The target was the bacterial regulatory protein RecX.

Target sequence: MRRLSKNSELSAQLDAQADDGWGDTPELEHGQAPDAPNAHDMALRLLSRREHGAGELARKLQQRGVSREQAHEAIAELAEQGWQSDVRFAEQFARDHAARGDGPLKIRAALQSRGVPEHMLAEALKTLDVDWLLSACAARIKRFGADVPTDAAEQARQQRFLMTRGFSASDARTAVRTNDFNQD

Starting minibinder sequence: MSEKEIKIEEAEEIKELAVEAPRDKGFKDEIKPIVNLIKDEDDLDTIDLLIKILRAIIRRKRRRRRRRR

A model of the two together, with the target as the first chain:
Amino acid sequence: MRRLSKNSELSAQLDAQADDGWGDTPELEHGQAPDAPNAHDMALRLLSRREHGAGELARKLQQRGVSREQAHEAIAELAEQGWQSDVRFAEQFARDHAARGDGPLKIRAALQSRGVPEHMLAEALKTLDVDWLLSACAARIKRFGADVPTDAAEQARQQRFLMTRGFSASDARTAVRTNDFNQD
Amino acid sequence: MSEKEIKIEEAEEIKELAVEAPRDKGFKDEIKPIVNLIKDEDDLDTIDLLIKILRAIIRRKRRRRRRRR
């Protein structure tokens, strides 16, 4: 195993991540004593509740009294064993946000800001395989109702809303011009 | 049964039939919000459009699976 290369990538991920509050609010461990659970067991308990990116997991461990070095080592171990995965974290994050009506550009930016490497977030979005045009159409209908806007000012207004939600300009433009969902 | 209730049953049936295997969990998560929008919507024309979107998503997913196999 290339420990130095793996630890360097993990450390870079941890440095890039900010406290995002996505999912759980970190709870400070109360009553921590000299015999508190080790970093590995703490991380497994956190992962049993949901996926975590490596940076978020390390931050939570450190807030619970684990040293930075112990957190990195435990997470690298758990990632090697398959318990922690930035790709699975990115998939769950993207799925949840797509279900809320966020477009792919917003989801991508959010994952990047959380330190997910480009190749992992790209893999996650490909695996998710969301039809972003149809998602944009659903977002338009939810916000503005069934009617396709007929005047240019209203079309531009709805298009700007969809782009703010993170849909591409192409999908936003198409989504405000038709209710025909038949595809080639 | 009301016309809205009939359309809600159609959307629920579509959701249940779309999940053919355990690997379809992510797909169910994609269509579930649309089913929820249908349940919250009062306008029948809007409900019809959301059902059309739901069916279009399913057609696209089935077409992509065939090409990848």
């Amino acid at each position: 195993m290339r420990r130095l290369s793996k630890n360097s990538e993990l450390s870079a991920q941890l440095d890039a991540q900010a406290d995002d509050g996505w999912g759980d609010t970190p709870e400070l461990e109360h009553g921590q004593a000299p015999d508190a659970p080790n970093a590995h067991d703490m991380a497994l308990r956190l992962l049993s509740r949901r996926e975590h990116g490596a940076g978020e997991l390390a931050r939570k461990l450190q807030q619970r009294g684990v040293s930075r070095e112990q957190a990195h080592e435990a997470i690298a171990e758990l990632a090697e064993q398959g318990w922690q995965s930035d790709v699975r974290f990115a998939e769950q994050f993207a799925r949840d946000h797509a279900a809320r009506g966020d477009g792919p550009l917003k989801i991508r930016a959010a994952l990047q800001s959380r330190g997910v490497p480009e190749h992992m977030l790209a893999e996650a979005l490909k695996t998710l395989d969301v039809d972003w045009l149809l998602s944009a159409c659903a977002a338009r209908i939810k916000r503005f109702g069934a009617d396709v806007p007929t005047d240019a000012a209203e079309q531009a207004r709805q298009q700007r809303f969809l782009m703010t939600r993170g849909f591409s300009a192409s999908d936003a433009r198409t989504a405000v011009r038709t209710n025909d969902f038949n595809q080639d | 049964m009301s016309e809205k209730e009939i359309k809600i049953e159609e959307a629920e049936e579509i959701k249940e039939l779309a999940v053919e295997a355990p690997r379809d969990k992510g797909f169910k998560d994609e269509i579930k919000p649309i089913v929820n929008l249908i349940k919250d919507e009062d306008d029948l024309d809007t409900i019809d459009l959301l059902i059309k979107i739901l069916r279009a998503i399913i057609r696209r997913k089935r077409r992509r699976r065939r090409r990848r196999r």

All structures and effects on binding described here were computed, and none was measured in an experiment.

## Round 1: Leu49 and Leu50

Changing Leu49 to Tyr and Leu50 to Lys, in helix 3 of the starting binder, gave a design predicted to bind far more weakly. Both leucines had rested against target Ile141, and Leu49 also reached Ala146, Asn179 and Phe181. The variant could not be placed reliably on RecX. Added bulk or charge may have suited this mostly nonpolar patch poorly. The starting design remained the template, the best so far and the basis for further changes.

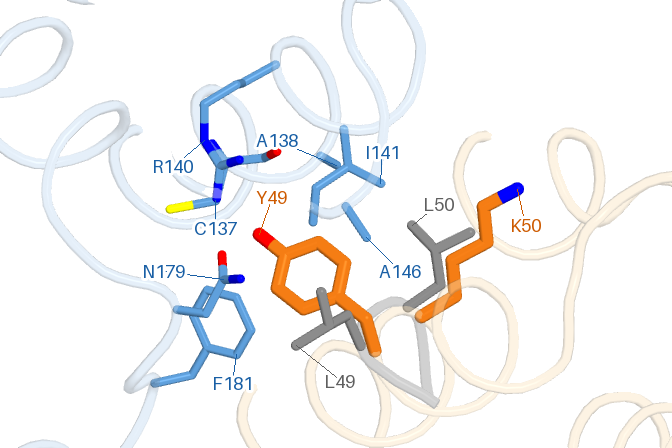
Leu49 to Tyr and Leu50 to Lys laid onto the template's pose, with old side chains gray, new ones orange and target residues, including Ile141, Ala146 and Phe181, blue. These views use one predicted model apiece and draw its polar contacts as dashes; the discussion ignores those that don't recur across predictions.

## Round 2: Pro33 and Ile57

With Pro33 to Asp in helix 2 and Ile57 to Leu in helix 3, the design was expected to be a much weaker binder and was dropped. Pro33 had touched target Ala99, and Ile57 target Leu134. No dependable complex emerged, so the fault could have lain with a carboxylate facing a methyl group, altered branching against Leu134, or both.

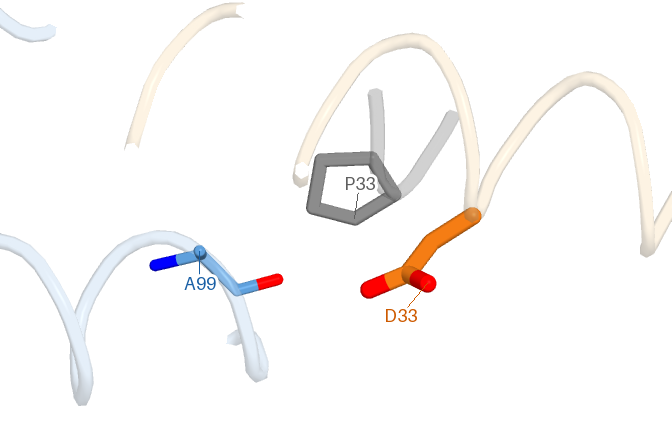
Pro33 to Asp beside target Ala99.

## Round 3: Lys25

Lys25 to Ala, in helix 2, left predicted binding about the same. Neither side chain made a lasting contact with RecX, which probably explained the tolerance. A salt bridge appeared elsewhere, between binder Arg59 and target Asp184, without evident benefit. The template kept Lys25.

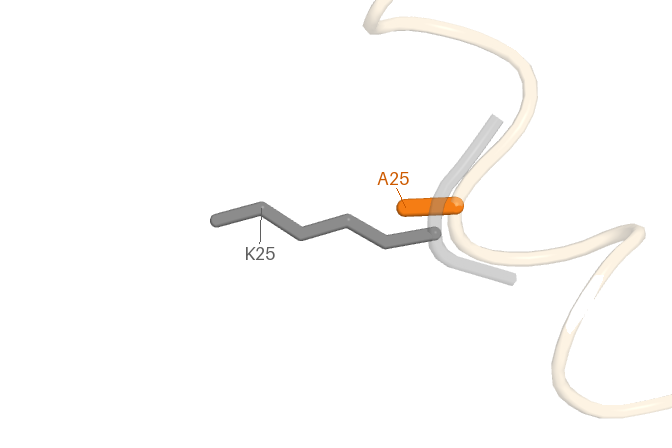
Lys25 to Ala, with no target residue near enough to be drawn.

## Round 4: Ala56

Ala56 to His, in helix 3, was predicted to make the design bind much more weakly and was rejected. The alanine's methyl group had sat against target Leu134, whereas the histidine variant had no well-defined binding position. The helix likely ran too close to RecX here to admit a large, polar ring.

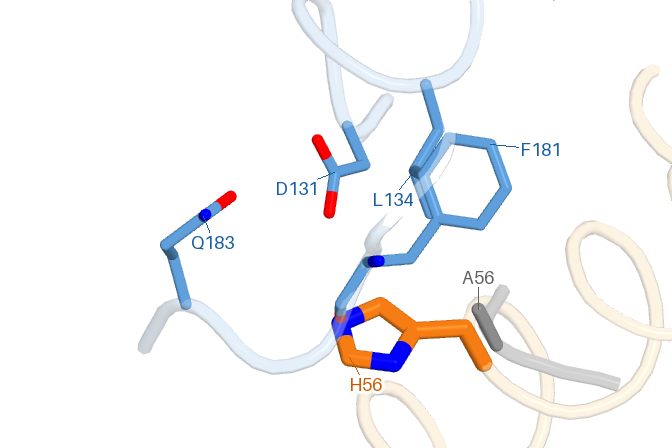
Ala56 to His among target Asp131, Leu134, Phe181 and Gln183.

## Round 5: Leu37 and Ala56

A far weaker binder was expected from Leu37 to Tyr with Ala56 to Phe, and the template stood. Leu37, in helix 2, had leaned on target Lys142, and Ala56 on target Leu134. The variant's contacts were uncertain. Crowding at position 56 would fit round 4, although this pair alone could not show what the tyrosine contributed.

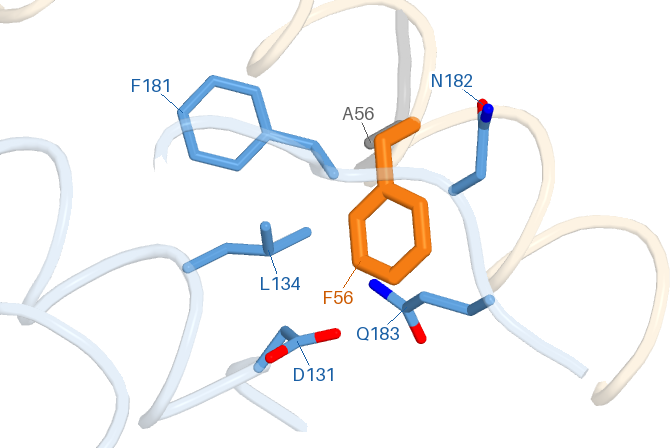
Ala56 to Phe laid onto the template's pose near target Asp131, Leu134 and Phe181.

## Round 6: Pro33 and Ile53

The variant combining Pro33 to Phe and Ile53 to Arg was predicted to bind far more weakly, so neither change was kept. Ile53, in helix 3, had nestled against target Cys137, Ala138 and Phe181, while Pro33 met Ala99. No trustworthy arrangement was found for the variant. Burying arginine's charge in nonpolar surroundings was a plausible cost, though the ring at position 33 may also have mattered.

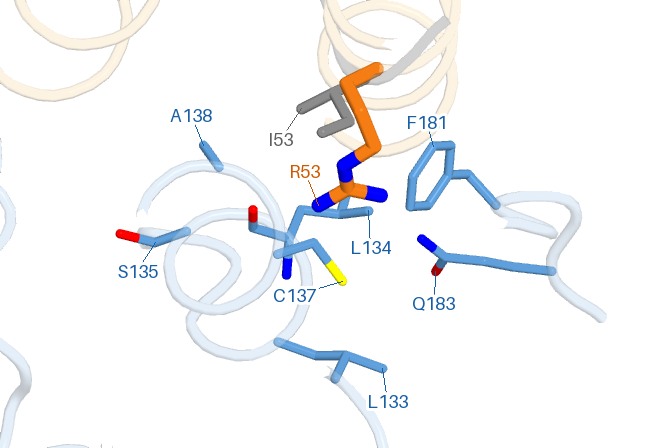
Ile53 to Arg superimposed on the template's pose beside target Leu134, Cys137, Ala138 and Phe181.

## Round 7: Ile53 and Ala56

Ile53 to Glu and Ala56 to Ile together were expected to yield a much weaker binder and were discarded. The original residues, a helical turn apart, had covered target Leu134, Cys137, Ala138 and Phe181. The new contacts could not be established. Glutamate is costly to strip of water, and isoleucine may have overfilled the alanine's space.

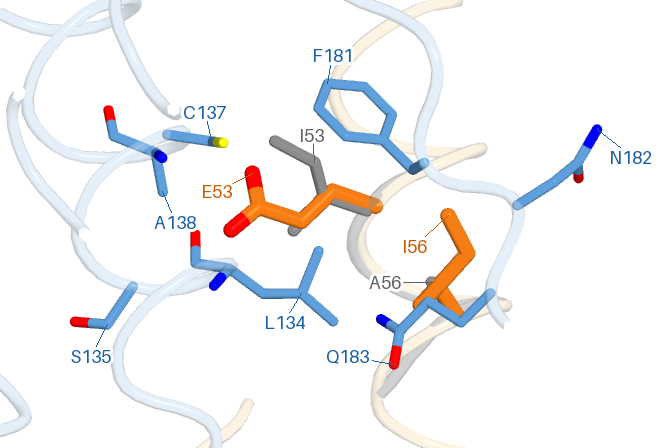
Ile53 to Glu and Ala56 to Ile laid onto the template's pose, facing target Leu134, Cys137, Ala138 and Phe181.

## Round 8: Ile53 and Arg59

After Ile53 to Phe and Arg59 to Tyr, both in helix 3, the design was predicted to bind far more weakly and was set aside. Its placement was unresolved. Arg59 had only grazed target Phe181 and Asn182, so suspicion fell more on position 53, where a rigid ring, though hydrophobic, might not fit against target Cys137 and Ala138. Neither change was tested alone.

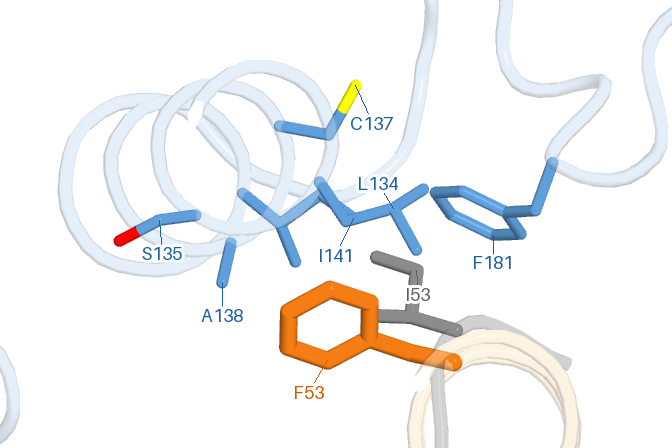
Ile53 to Phe near target Cys137, Ala138, Ile141 and Phe181.

## Round 9: Asp45 and Lys61

Asp45 to Leu with Lys61 to Arg, both in helix 3, was expected to give a weaker binder, and the template was retained. Lys61 had formed a salt bridge with target Asp129 and a hydrogen bond to its backbone, but arginine merely brushed Leu128 and Asp129. Asp45 had lightly touched target Ala146, and leucine found no steady partner. Keeping the positive charge thus did not preserve the Asp129 interactions, whose loss may have contributed.

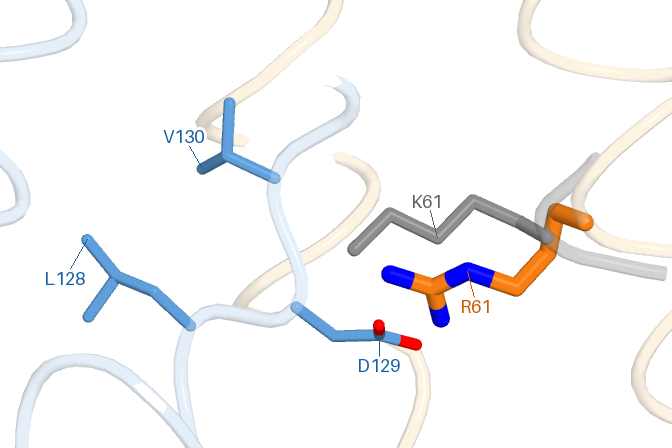
Lys61 to Arg beside target Leu128, Asp129 and Val130.

## Round 10: Arg60

With Arg60 to His alone, the binder was predicted to bind more weakly, so arginine stayed. From helix 3, Arg60 had made salt bridges to Asp129 and Asp131 in a target loop, along with a hydrogen bond to the Asp129 backbone. The variant lacked a reliable binding mode. Histidine, shorter and mostly neutral, probably could not serve this acidic loop as well.

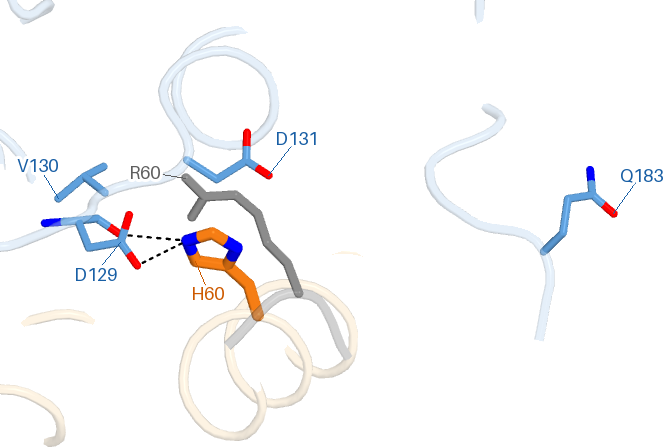
Arg60 to His near target Asp129, Val130, Asp131 and Gln183.

## Round 11: Glu30 and Arg60

Pairing Glu30 to Ser with Arg60 to Met produced what was expected to be a far weaker binder, and both were abandoned. Glu30, in helix 2, had lain against target Val130 and hydrogen-bonded to the Asp131 backbone. The new complex was too uncertain to read, but serine has less reach and methionine cannot form Arg60's salt bridges, so both helices may have lost their hold on the loop.

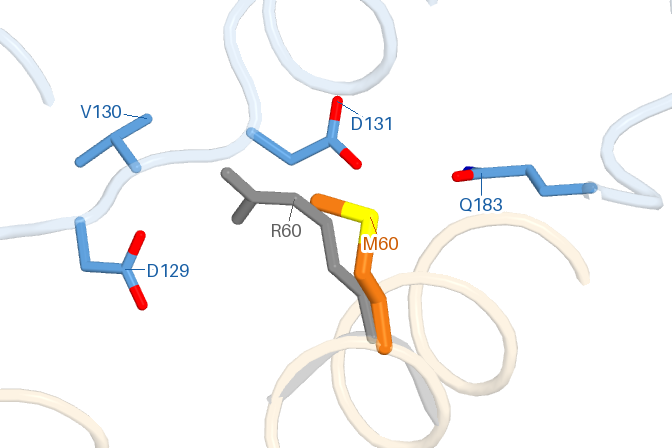
Arg60 to Met overlaid on the template's pose by target Asp129, Val130 and Asp131.

## Round 12: Leu50

The design carrying Leu50 to Val was predicted to bind much more weakly and was not kept. Leucine had reached target Ile141, while the valine variant settled into no clear position. Valine is shorter and less favorable in a helix, suggesting that hydrophobicity alone was insufficient here.

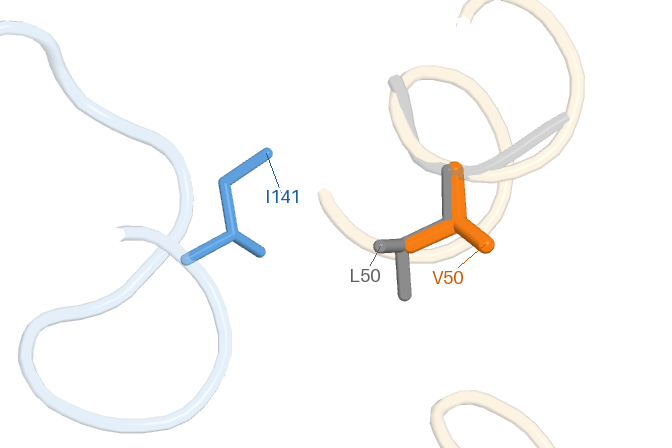
Leu50 to Val opposite target Ile141.

## Round 13: Thr46

Thr46 to Asp, in helix 3, was expected to make a far weaker binder, leaving the template unchanged. Threonine had only skimmed target Ile141 and Ala146, and the variant could not be positioned with confidence. A charge beside that nonpolar patch may have been costly, but such faint contacts did not explain the size of the loss.

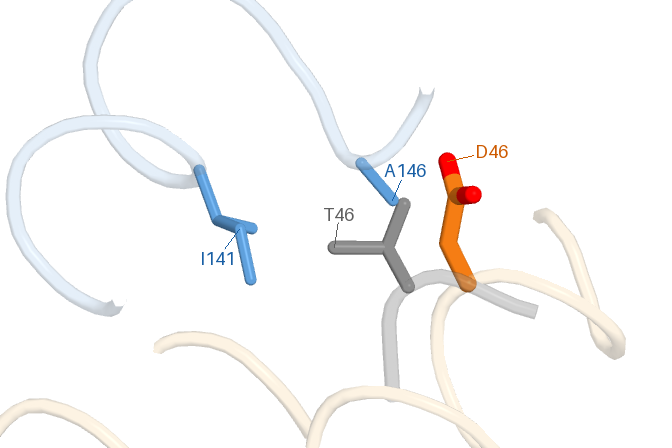
Thr46 to Asp near target Ile141 and Ala146.

## Round 14: Leu37

With Leu37 to Tyr on its own, the design was predicted to bind more tightly and became the new template. Tyrosine kept the contact with target Lys142 and added Ala138. Elsewhere, binder Glu41 gained a salt bridge with Lys142, and binder Leu50 and Ile53 gained contacts with target Ala138 and Leu134, respectively. The broader ring apparently filled space along the target helix. This also pointed to Ala56 to Phe as the liability in round 5.

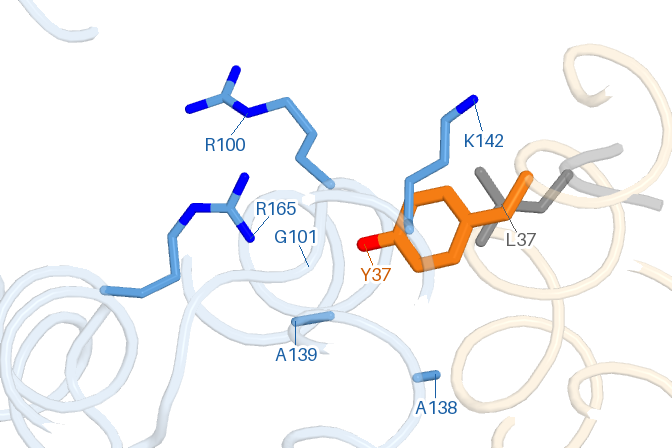
Leu37 to Tyr with target Ala138, Ala139 and Lys142.

## Round 15: Pro33 and Arg60

Pro33 to Ile and Arg60 to Val, made on the Tyr37 template, were expected to give a much weaker binder and were not adopted. Isoleucine preserved the contact with target Ala99. Valine scarcely reached target Asp131, with which Arg60 had made close contact and a salt bridge. Binder Glu41 and Ile53 also lost their new contacts. Removing arginine was the likelier cause, in line with rounds 10 and 11.

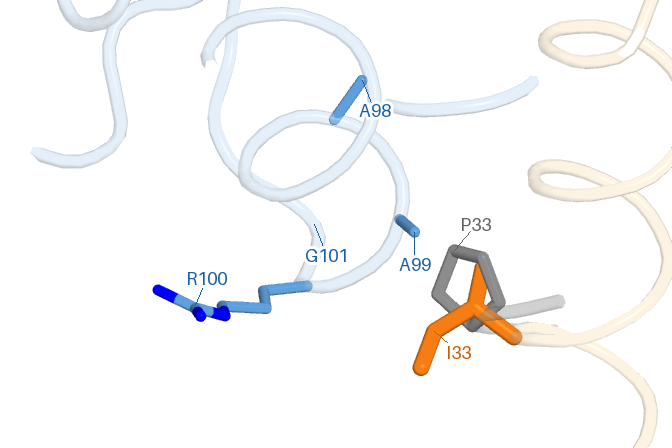
Pro33 to Ile beside target Ala98, Ala99, Arg100 and Gly101.

## Round 16: Glu30 and Pro33

Glu30 to Gln with Pro33 to Met gave a design predicted to bind far more tightly than the Tyr37 template, and both changes were kept. Gln30 retained the contact with target Val130 and the hydrogen bond to the Asp131 backbone, and now also rested against Asp131. Met33, like proline, touched target Ala99. A neutral amide may have eased repulsion from the acidic loop, and methionine may have made helix 2 more regular, but their contributions were not separated.

Other shifts were mixed and did not explain so large a gain. Binder Lys25 came against the like-charged target Arg95, and binder Asp24 approached target Asp129. Binder Lys61 lost its hydrogen bond to the Asp129 backbone. The Glu41 and Ile53 contacts gained in round 14 disappeared, so they were evidently dispensable.

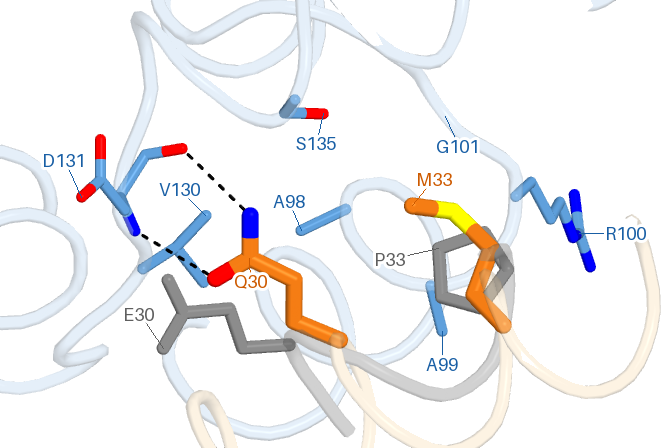
Glu30 to Gln and Pro33 to Met with target Ala99, Val130 and Asp131.

## The best design and what RecX favored

The best design overall carried Glu30 to Gln, Pro33 to Met and Leu37 to Tyr, and was predicted to bind far more tightly than the start.

Final sequence: MSEKEIKIEEAEEIKELAVEAPRDKGFKDQIKMIVNYIKDEDDLDTIDLLIKILRAIIRRKRRRRRRRR

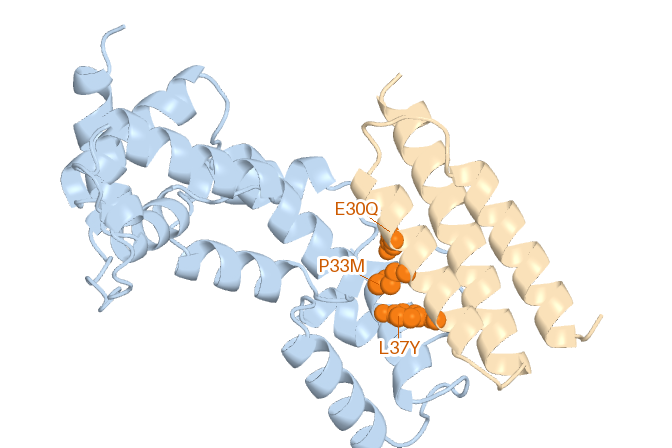
The whole final complex, with RecX pale blue, the binder pale orange and the changed side chains Gln30, Met33 and Tyr37 as orange spheres.

The predictions favored a closely fitted aliphatic face on binder helix 3, with Leu49, Leu50, Ile53, a small Ala56 and Ile57 covering target Leu134, Cys137, Ala138, Ile141 and Phe181. Beyond it, they favored long, positive side chains, with binder Arg60 pairing with target Asp131 and Asp184, and binder Lys61 and Arg64 with target Asp129. The gains came on helix 2, from an aromatic Tyr37 against target Ala138 and Lys142, and from a neutral, hydrogen-bonding Gln30 at the acidic loop together with Met33 at target Ala99.

The predictions argued against rings at binder position 56, shortening Leu50, aspartate at position 46 and replacing Arg60. Paired changes suggested, less certainly, avoiding charge or extra bulk at positions 49, 50 and 53, and keeping lysine at position 61.